# Mutating a minibinder against ATG12

The target was the ubiquitin-like protein ATG12 from Heterotrichida.

Target sequence: MEEEPLTTPAAESPIKSPGIDRDDKITVHVKPVGNAPILKKSKFKVSGLEQFNTIITFLRNQIKAKDIFLYINSSFSPPPDAIIGDLFSCFKVGGELIVNYAIVEAWG

Starting binder sequence: SEIDIILDMLSVLADYEQLEDVFDEFFEVFMLLNGGMSKEEIKELIKEIIEVIEEKIEKYKDKADDDDEDEEIIEVLEDAKETLEEILEKLEQD

The predicted pose of the binder on its target:
């Protein structure tokens, strides 16, 4: 048996955006953790040039919670000024940036 | 604030899969407002979106033969247009 690595299909061939290069859109998939409310629309196309603060502001409004916690890979909480494109490059899963959100009901 | 107004309309649009393209346009306006993009660029985008919404309203009116679902979609589109007109008016004031 040869030990050569299996050829994995290149599932993510670069697709050139036809005629538009102002900003690349990244699919951000937000998922609730614990008692956080489930949103009817959980996937959003966000410019990679945006800061993570954009997702925080959006979720705070949609969930109407004073304090939410956002993390990637269920462990890393990005600072608000992190660039979405950088987070995507580092943490993408299946071509998406998965962001968990949780609420805290008893913070003082 | 204009950001709160756009975000509230996004919550409404999220309920209608047939309006996903409108949702995406409103989300773009939110990103530009939140990111501090120039008023002129935001006004230009808003004017383009209003034209798209007006075309959609006319298409739904042409199709509507007492269809309650189409009437609801028209009302949502009119609310979306009014939301953008309010934001545009505020951006055109001082």
């Amino acid at each position: 048996m040869e030990e050569e690595p299996l050829t994995t299909p290149a599932a993510e061939s670069p697709i050139k955006s036809p005629g538009i290069d102002r900003d690349d859109k990244i699919t951000v998939h937000v998922k609730p953790v614990g008692n956080a409310p489930i949103l009817k629309k959980s996937k959003f196309k966000v410019s990679g040039l945006e800061q993570f603060n954009t997702i925080i502001t959006f979720l705070r409004n949609q969930i109407k919670a004073k304090d939410i916690f956002l993390y990637i890979n269920s462990s890393f909480s990005p600072p608000p000024d992190a660039i979405i494109g950088d987070l995507f490059s580092c943490f993408k899963v299946g071509g998406e940036l998965i962001v968990n959100y949780a609420i805290v009901e008893a913070w003082g | 604030s204009e950001i709160d107004i756009i975000l509230d309309m996004l919550s409404v649009l999220a309920d209608y899969e047939q309006l996903e393209d409108v949702f995406d346009e409103f989300f773009e306006v939110f990103m530009l407002l939140n990111g501090g993009m120039s008023k002129e660029e935001i006004k230009e985008l808003i004017k383009e979106i209003i034209e798209v919404i007006e075309e959609k309203i006319e298409k739904y009116k042409d199709k509507a033969d007492d269809d309650d679902e189409d009437e609801e979609i028209i009302e949502v589109l009119e609310d979306a247009k009014e939301t953008l007109e309010e934001i545009l008016e505020k951006l055109e004031q001082d």

All structures and binding outcomes described here were computed, not measured.

## Step 1

L7I+F27Y+F30Y ranked far worse than the starting design, which remained the incumbent. Binder L7, F27 and F30 had gathered around the target's F58, with F27 also meeting target F44 and V46. The variant could not be placed reliably. Adding hydroxyls to this greasy patch may have been costly, as may the changed branching at position 7.

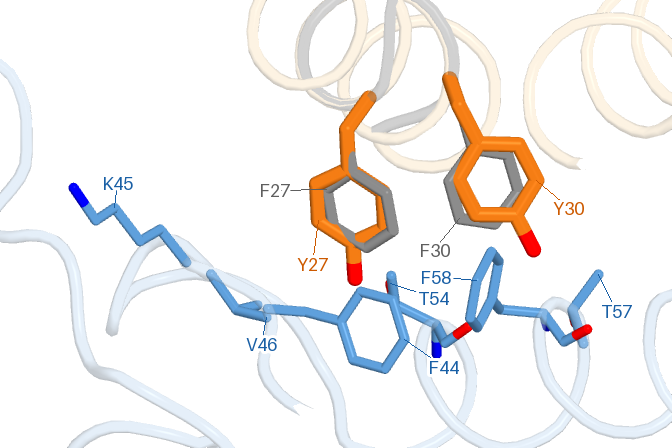
F27Y and F30Y laid onto the earlier pose near target F44, V46 and F58, with old side chains gray, new ones orange and target residues blue. Throughout, dashed lines are the polar contacts of just the one model drawn; the discussion ignores those that don't recur across predictions.

## Step 2

F23L+F27M+M31Y was strongly disfavored by the calculation. On binder helix 2, F23 and F27 had shared target F44, while M31 lay against target V46 and E50. With no dependable model of the new complex, the loss could not be traced to any one mutation.

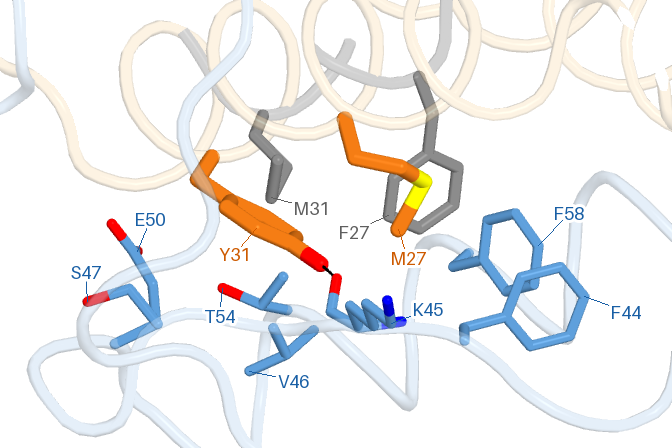
M31Y and F27M beside target F44, V46, E50 and F58.

## Step 3

With F30S+M31V+N34H, predicted binding was much weaker. The binder's F30 had covered target T54, T57 and F58, and its N34 had hydrogen-bonded to T54. No clear binding mode emerged, but serine and valine plausibly left too little side chain to fill the interface.

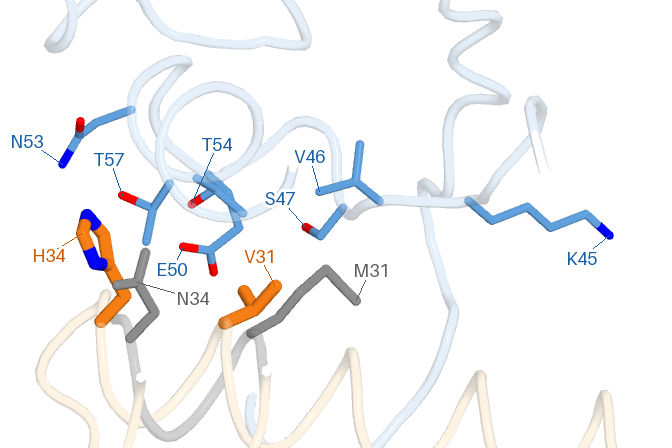
M31V and N34H near target V46, E50 and T54.

## Step 4

L10I+D15S+F30I was predicted to be very damaging. Serine lacked the charge that had paired binder loop residue D15 with target K40, and isoleucine lacked the flat ring of binder F30. Binder L10 had only grazed target F58. These were clues at most, since the variant's position was uncertain.

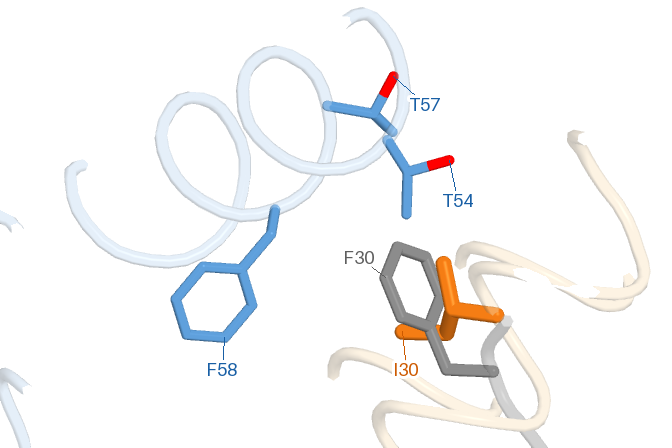
F30I with target T54, T57 and F58.

## Step 5

Predicted affinity was far lower for E28R+F30H+N34Y. Binder E28 had formed a salt bridge with target K25, which arginine would be expected to repel, and histidine made position 30 more polar. No trustworthy arrangement was found to support either explanation.

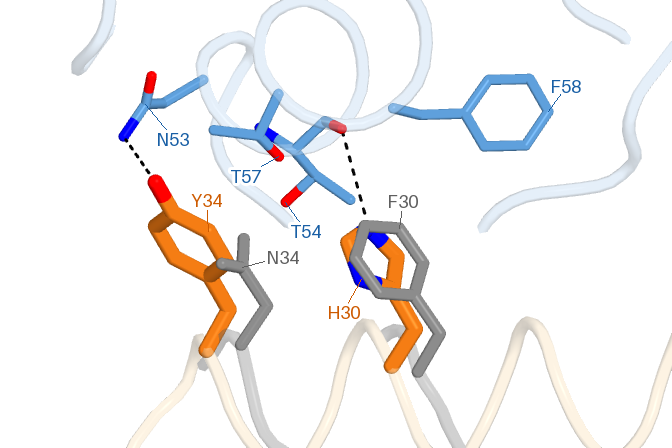
F30H and N34Y alongside target N53, T54, T57 and F58.

## Step 6

E20D+G35R+L45Y ranked better and became the incumbent. Neither binder G35 nor L45 had engaged the target consistently. Now R35 formed a salt bridge with target E50, and Y45, on helix 3, lay along the target loop from I15 to P18. Binder L32 also met P18, while D20 preserved the bridge to target K41. The wider footprint probably explained the gain, though no mutation was tested alone.

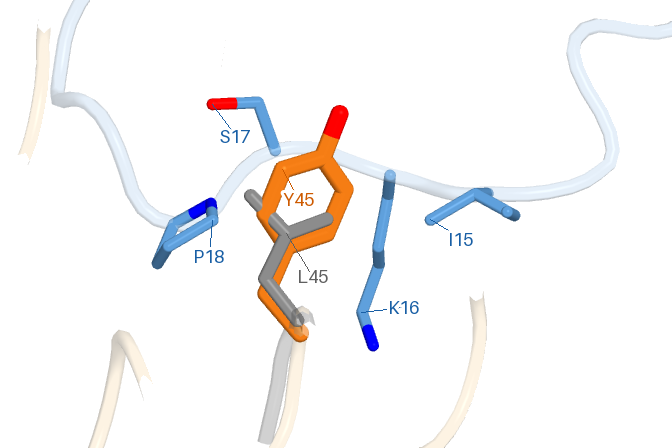
L45Y near target I15, K16, S17 and P18, with the old binder laid onto the new pose.

## Step 7

The calculation favored F27M+E28D+N34H, and these mutations were carried forward. Binder M27 retained target F44 and F58 but let go of V46. The shorter D28 kept its bonds to target S17 and K25 and added contact with I20, as did binder M31 and L32. H34 exchanged a hydrogen bond to target T54 for one to T57, resting against both and N53.

F27M and N34H had each appeared in a rejected set, showing that a poor combination need not condemn all its members.

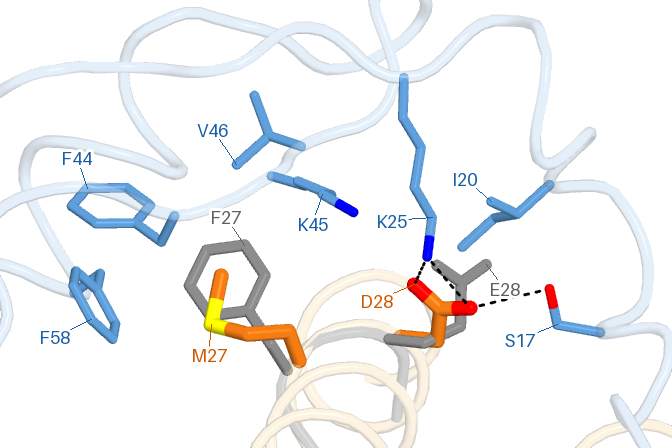
E28D and F27M among target S17, I20, K25, F44 and F58.

## Step 8

L7V+M31T+V52L ranked worse than the incumbent. Binder V7 no longer reached target F58, T31 lost target V46 and S47, and the hydrogen bond from binder D8 to target N61 disappeared. Position 52 still touched target I15, so the shortened side chains seemed the likelier cause.

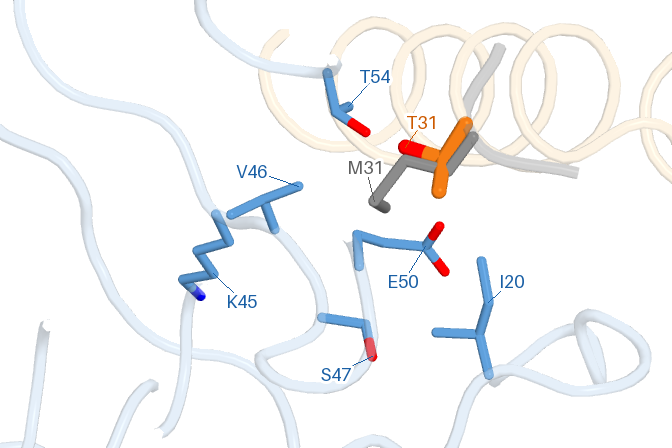
M31T beside target I20, V46, S47 and E50.

## Step 9

F30L+I49D+E55A gave much weaker predicted binding. Binder L30 held target T54 but lost T57 and F58, and the charged D49 abandoned the target's nonpolar I15. The binder shifted, and its L7 also left F58. Position 55 made no lasting contact either way, which pointed to lost hydrophobic packing at the other sites.

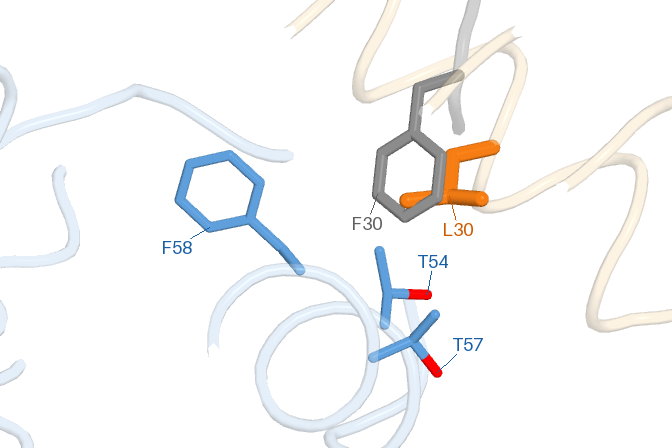
F30L near target T54, T57 and F58.

## Step 10

L7Q+L32E+K56E was heavily disfavored. Binder Q7 gained hydrogen bonds to target Q62 and the T57 backbone, but E32 gave up leucine's contacts with target P18 and I20. Binder D8 and D28 also lost hydrogen bonds, while position 56 stayed outside the interface. The new polar contacts apparently could not repay these losses.

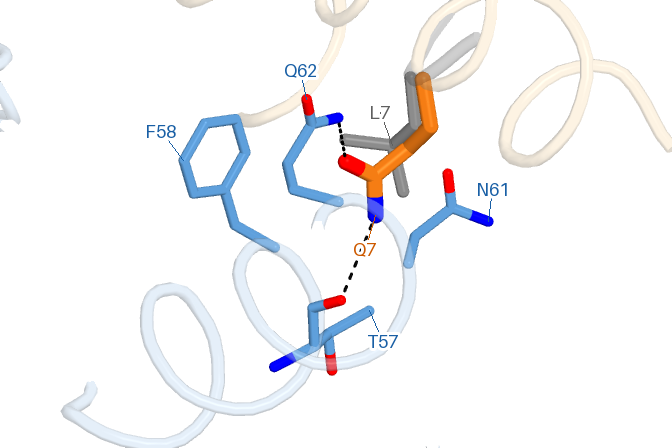
L7Q with target T57, F58, N61 and Q62.

## Step 11

L7Y+D28E+H34L ranked far worse. No reliable complex was modelled. Tyrosine may have been too bulky for binder L7's place beside target F58 and N61, and leucine could not reproduce the hydrogen bond from binder H34 to target T57.

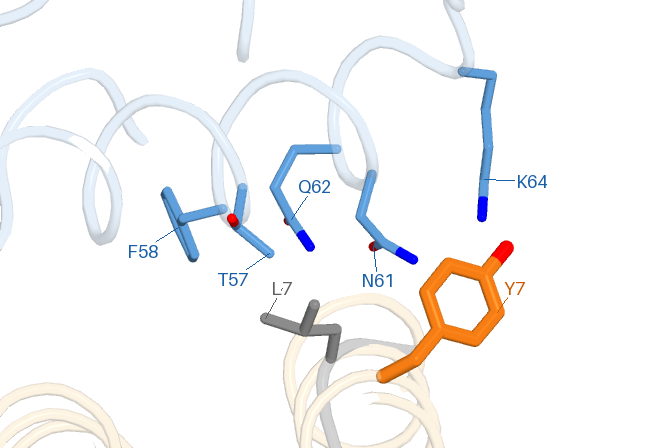
L7Y laid onto the earlier pose near target F58, N61 and Q62.

## Step 12

For L10D+M27I+F30Y, predicted affinity was much lower. All these binder positions had bordered target F58, so a charge, a β-branched side chain and a hydroxyl arrived around one nonpolar ring. Any could have been responsible, as the variant's placement was unresolved.

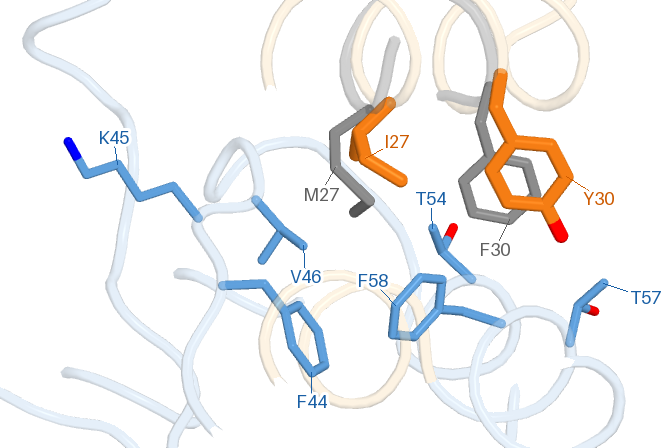
F30Y and M27I overlaid on the earlier pose beside target F44, T54 and F58.

## Step 13

L7I+S11R+I49V was predicted to be damaging. Binder I7 lost target F58, and V49 only brushed target I15. Binder R11 hydrogen-bonded to the backbone of target N61 but brought its positive charge close to target K64. Repulsion and thinner packing probably outweighed both that bond and a new bridge from binder E25 to target R22.

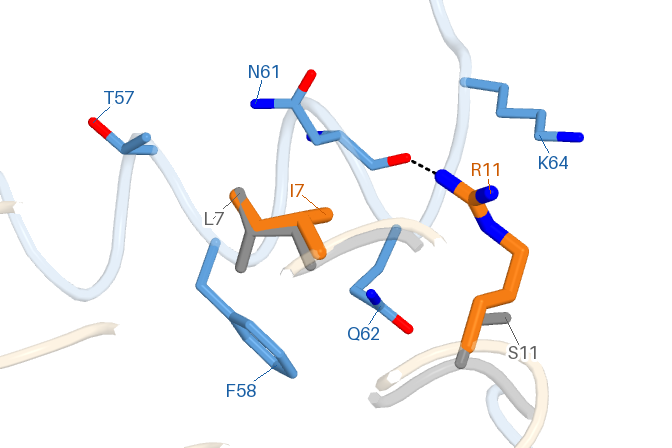
L7I and S11R near target F58, N61, Q62 and K64.

## Step 14

The calculation strongly disfavored M27Y+M37T+Y45D. Binder Y27 kept target F44 and F58 and reached V46, but D45 lost the whole target stretch from I15 to P18. Position 37 gave up its light touch on that loop, and binder D28 lost its hydrogen bond to target S17. A loosened hold on the loop was a likely cause.

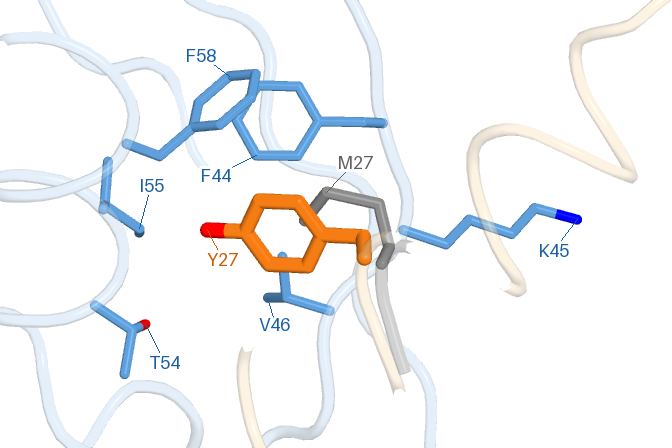
M27Y among target F44, V46 and F58.

## Step 15

Predicted binding was far weaker with L7K+I49L+K56R. Lysine introduced a charge where binder L7 had met target F58, and I49L reshaped a side chain facing target I15. Without a credible bound structure, their roles remained speculative.

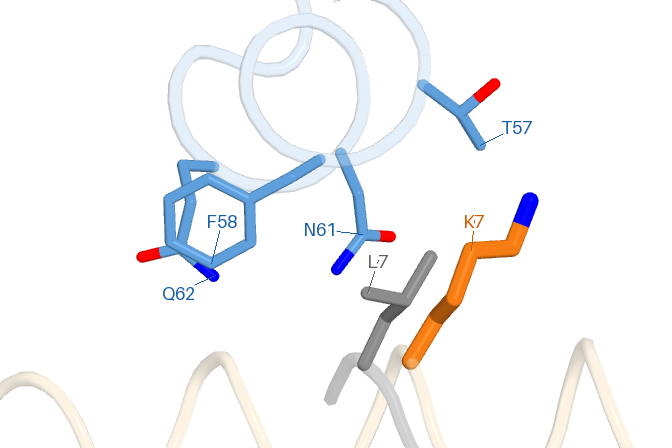
L7K beside target T57, F58, N61 and Q62.

## Step 16

D15P+F23Y+M31Q was predicted to be advantageous and was kept. Binder Q31 still lay against target I20, V46 and E50, and now hydrogen-bonded to the backbone of target K45 and S47. Glutamine offers roughly methionine's reach with an amide tip, a plausible match for exposed strand backbone. That may have offset the other changes: binder P15 touched target K40 without the former salt bridge, and Y23 kept target K41 but lost F44.

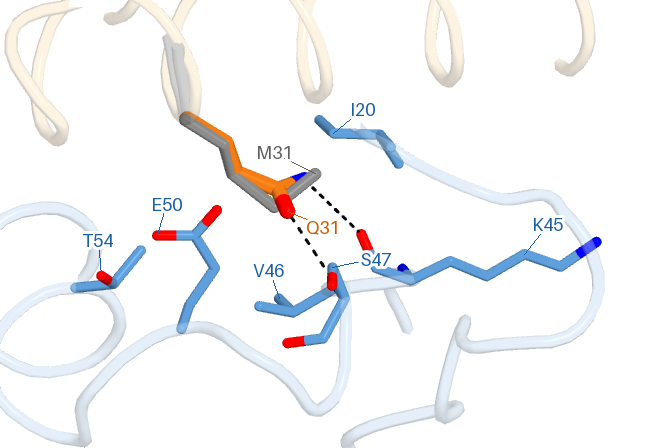
M31Q with target I20, K45, V46, S47 and E50.

## The final design

The last incumbent was the best overall, ranking far better than the start with a confidently predicted interface. It carried D15P+E20D+F23Y+F27M+E28D+M31Q+N34H+G35R+L45Y.

Final sequence: SEIDIILDMLSVLAPYEQLDDVYDEFMDVFQLLHRGMSKEEIKEYIKEIIEVIEEKIEKYKDKADDDDEDEEIIEVLEDAKETLEEILEKLEQD

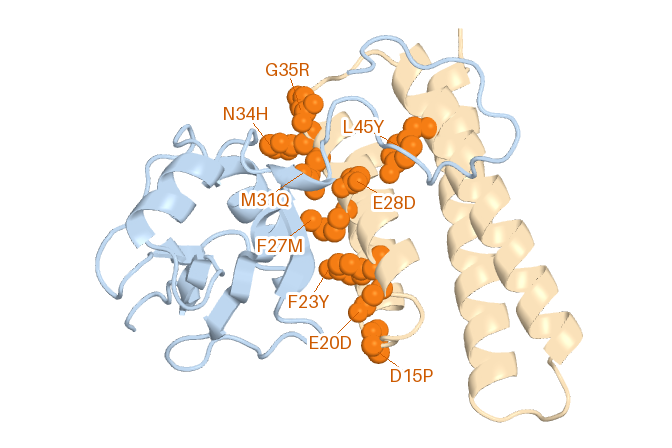
The final complex, with the target pale blue, the binder pale orange and side chains that differ from the start as orange spheres.

## What ATG12 wanted from a binder

The predictions favored a nonpolar cluster of binder L7, M27 and F30 around target F58. Every set that replaced L7 or F30 ranked worse, although other mutations always came along. They also favored covering the target's I15–I20 loop with an aromatic residue at binder position 45 and aliphatic ones at 32 and 49.

Around these patches, the preferred polar side chains had specific partners. Binder Q31 bonded to target strand backbone and H34 to target T57. Acids at binder positions 8, 20, 24 and 28 paired with target K64, K41, K45 and K25, respectively, and binder R35 paired with target E50.

The predictions argued against sets that shortened binder position 7, 30 or 31, put acids at 10, 32, 45 or 49, or brought arginine near the target's lysines. Extra hydrogen bonds did not rescue variants that gave up packing on target F58 or the loop.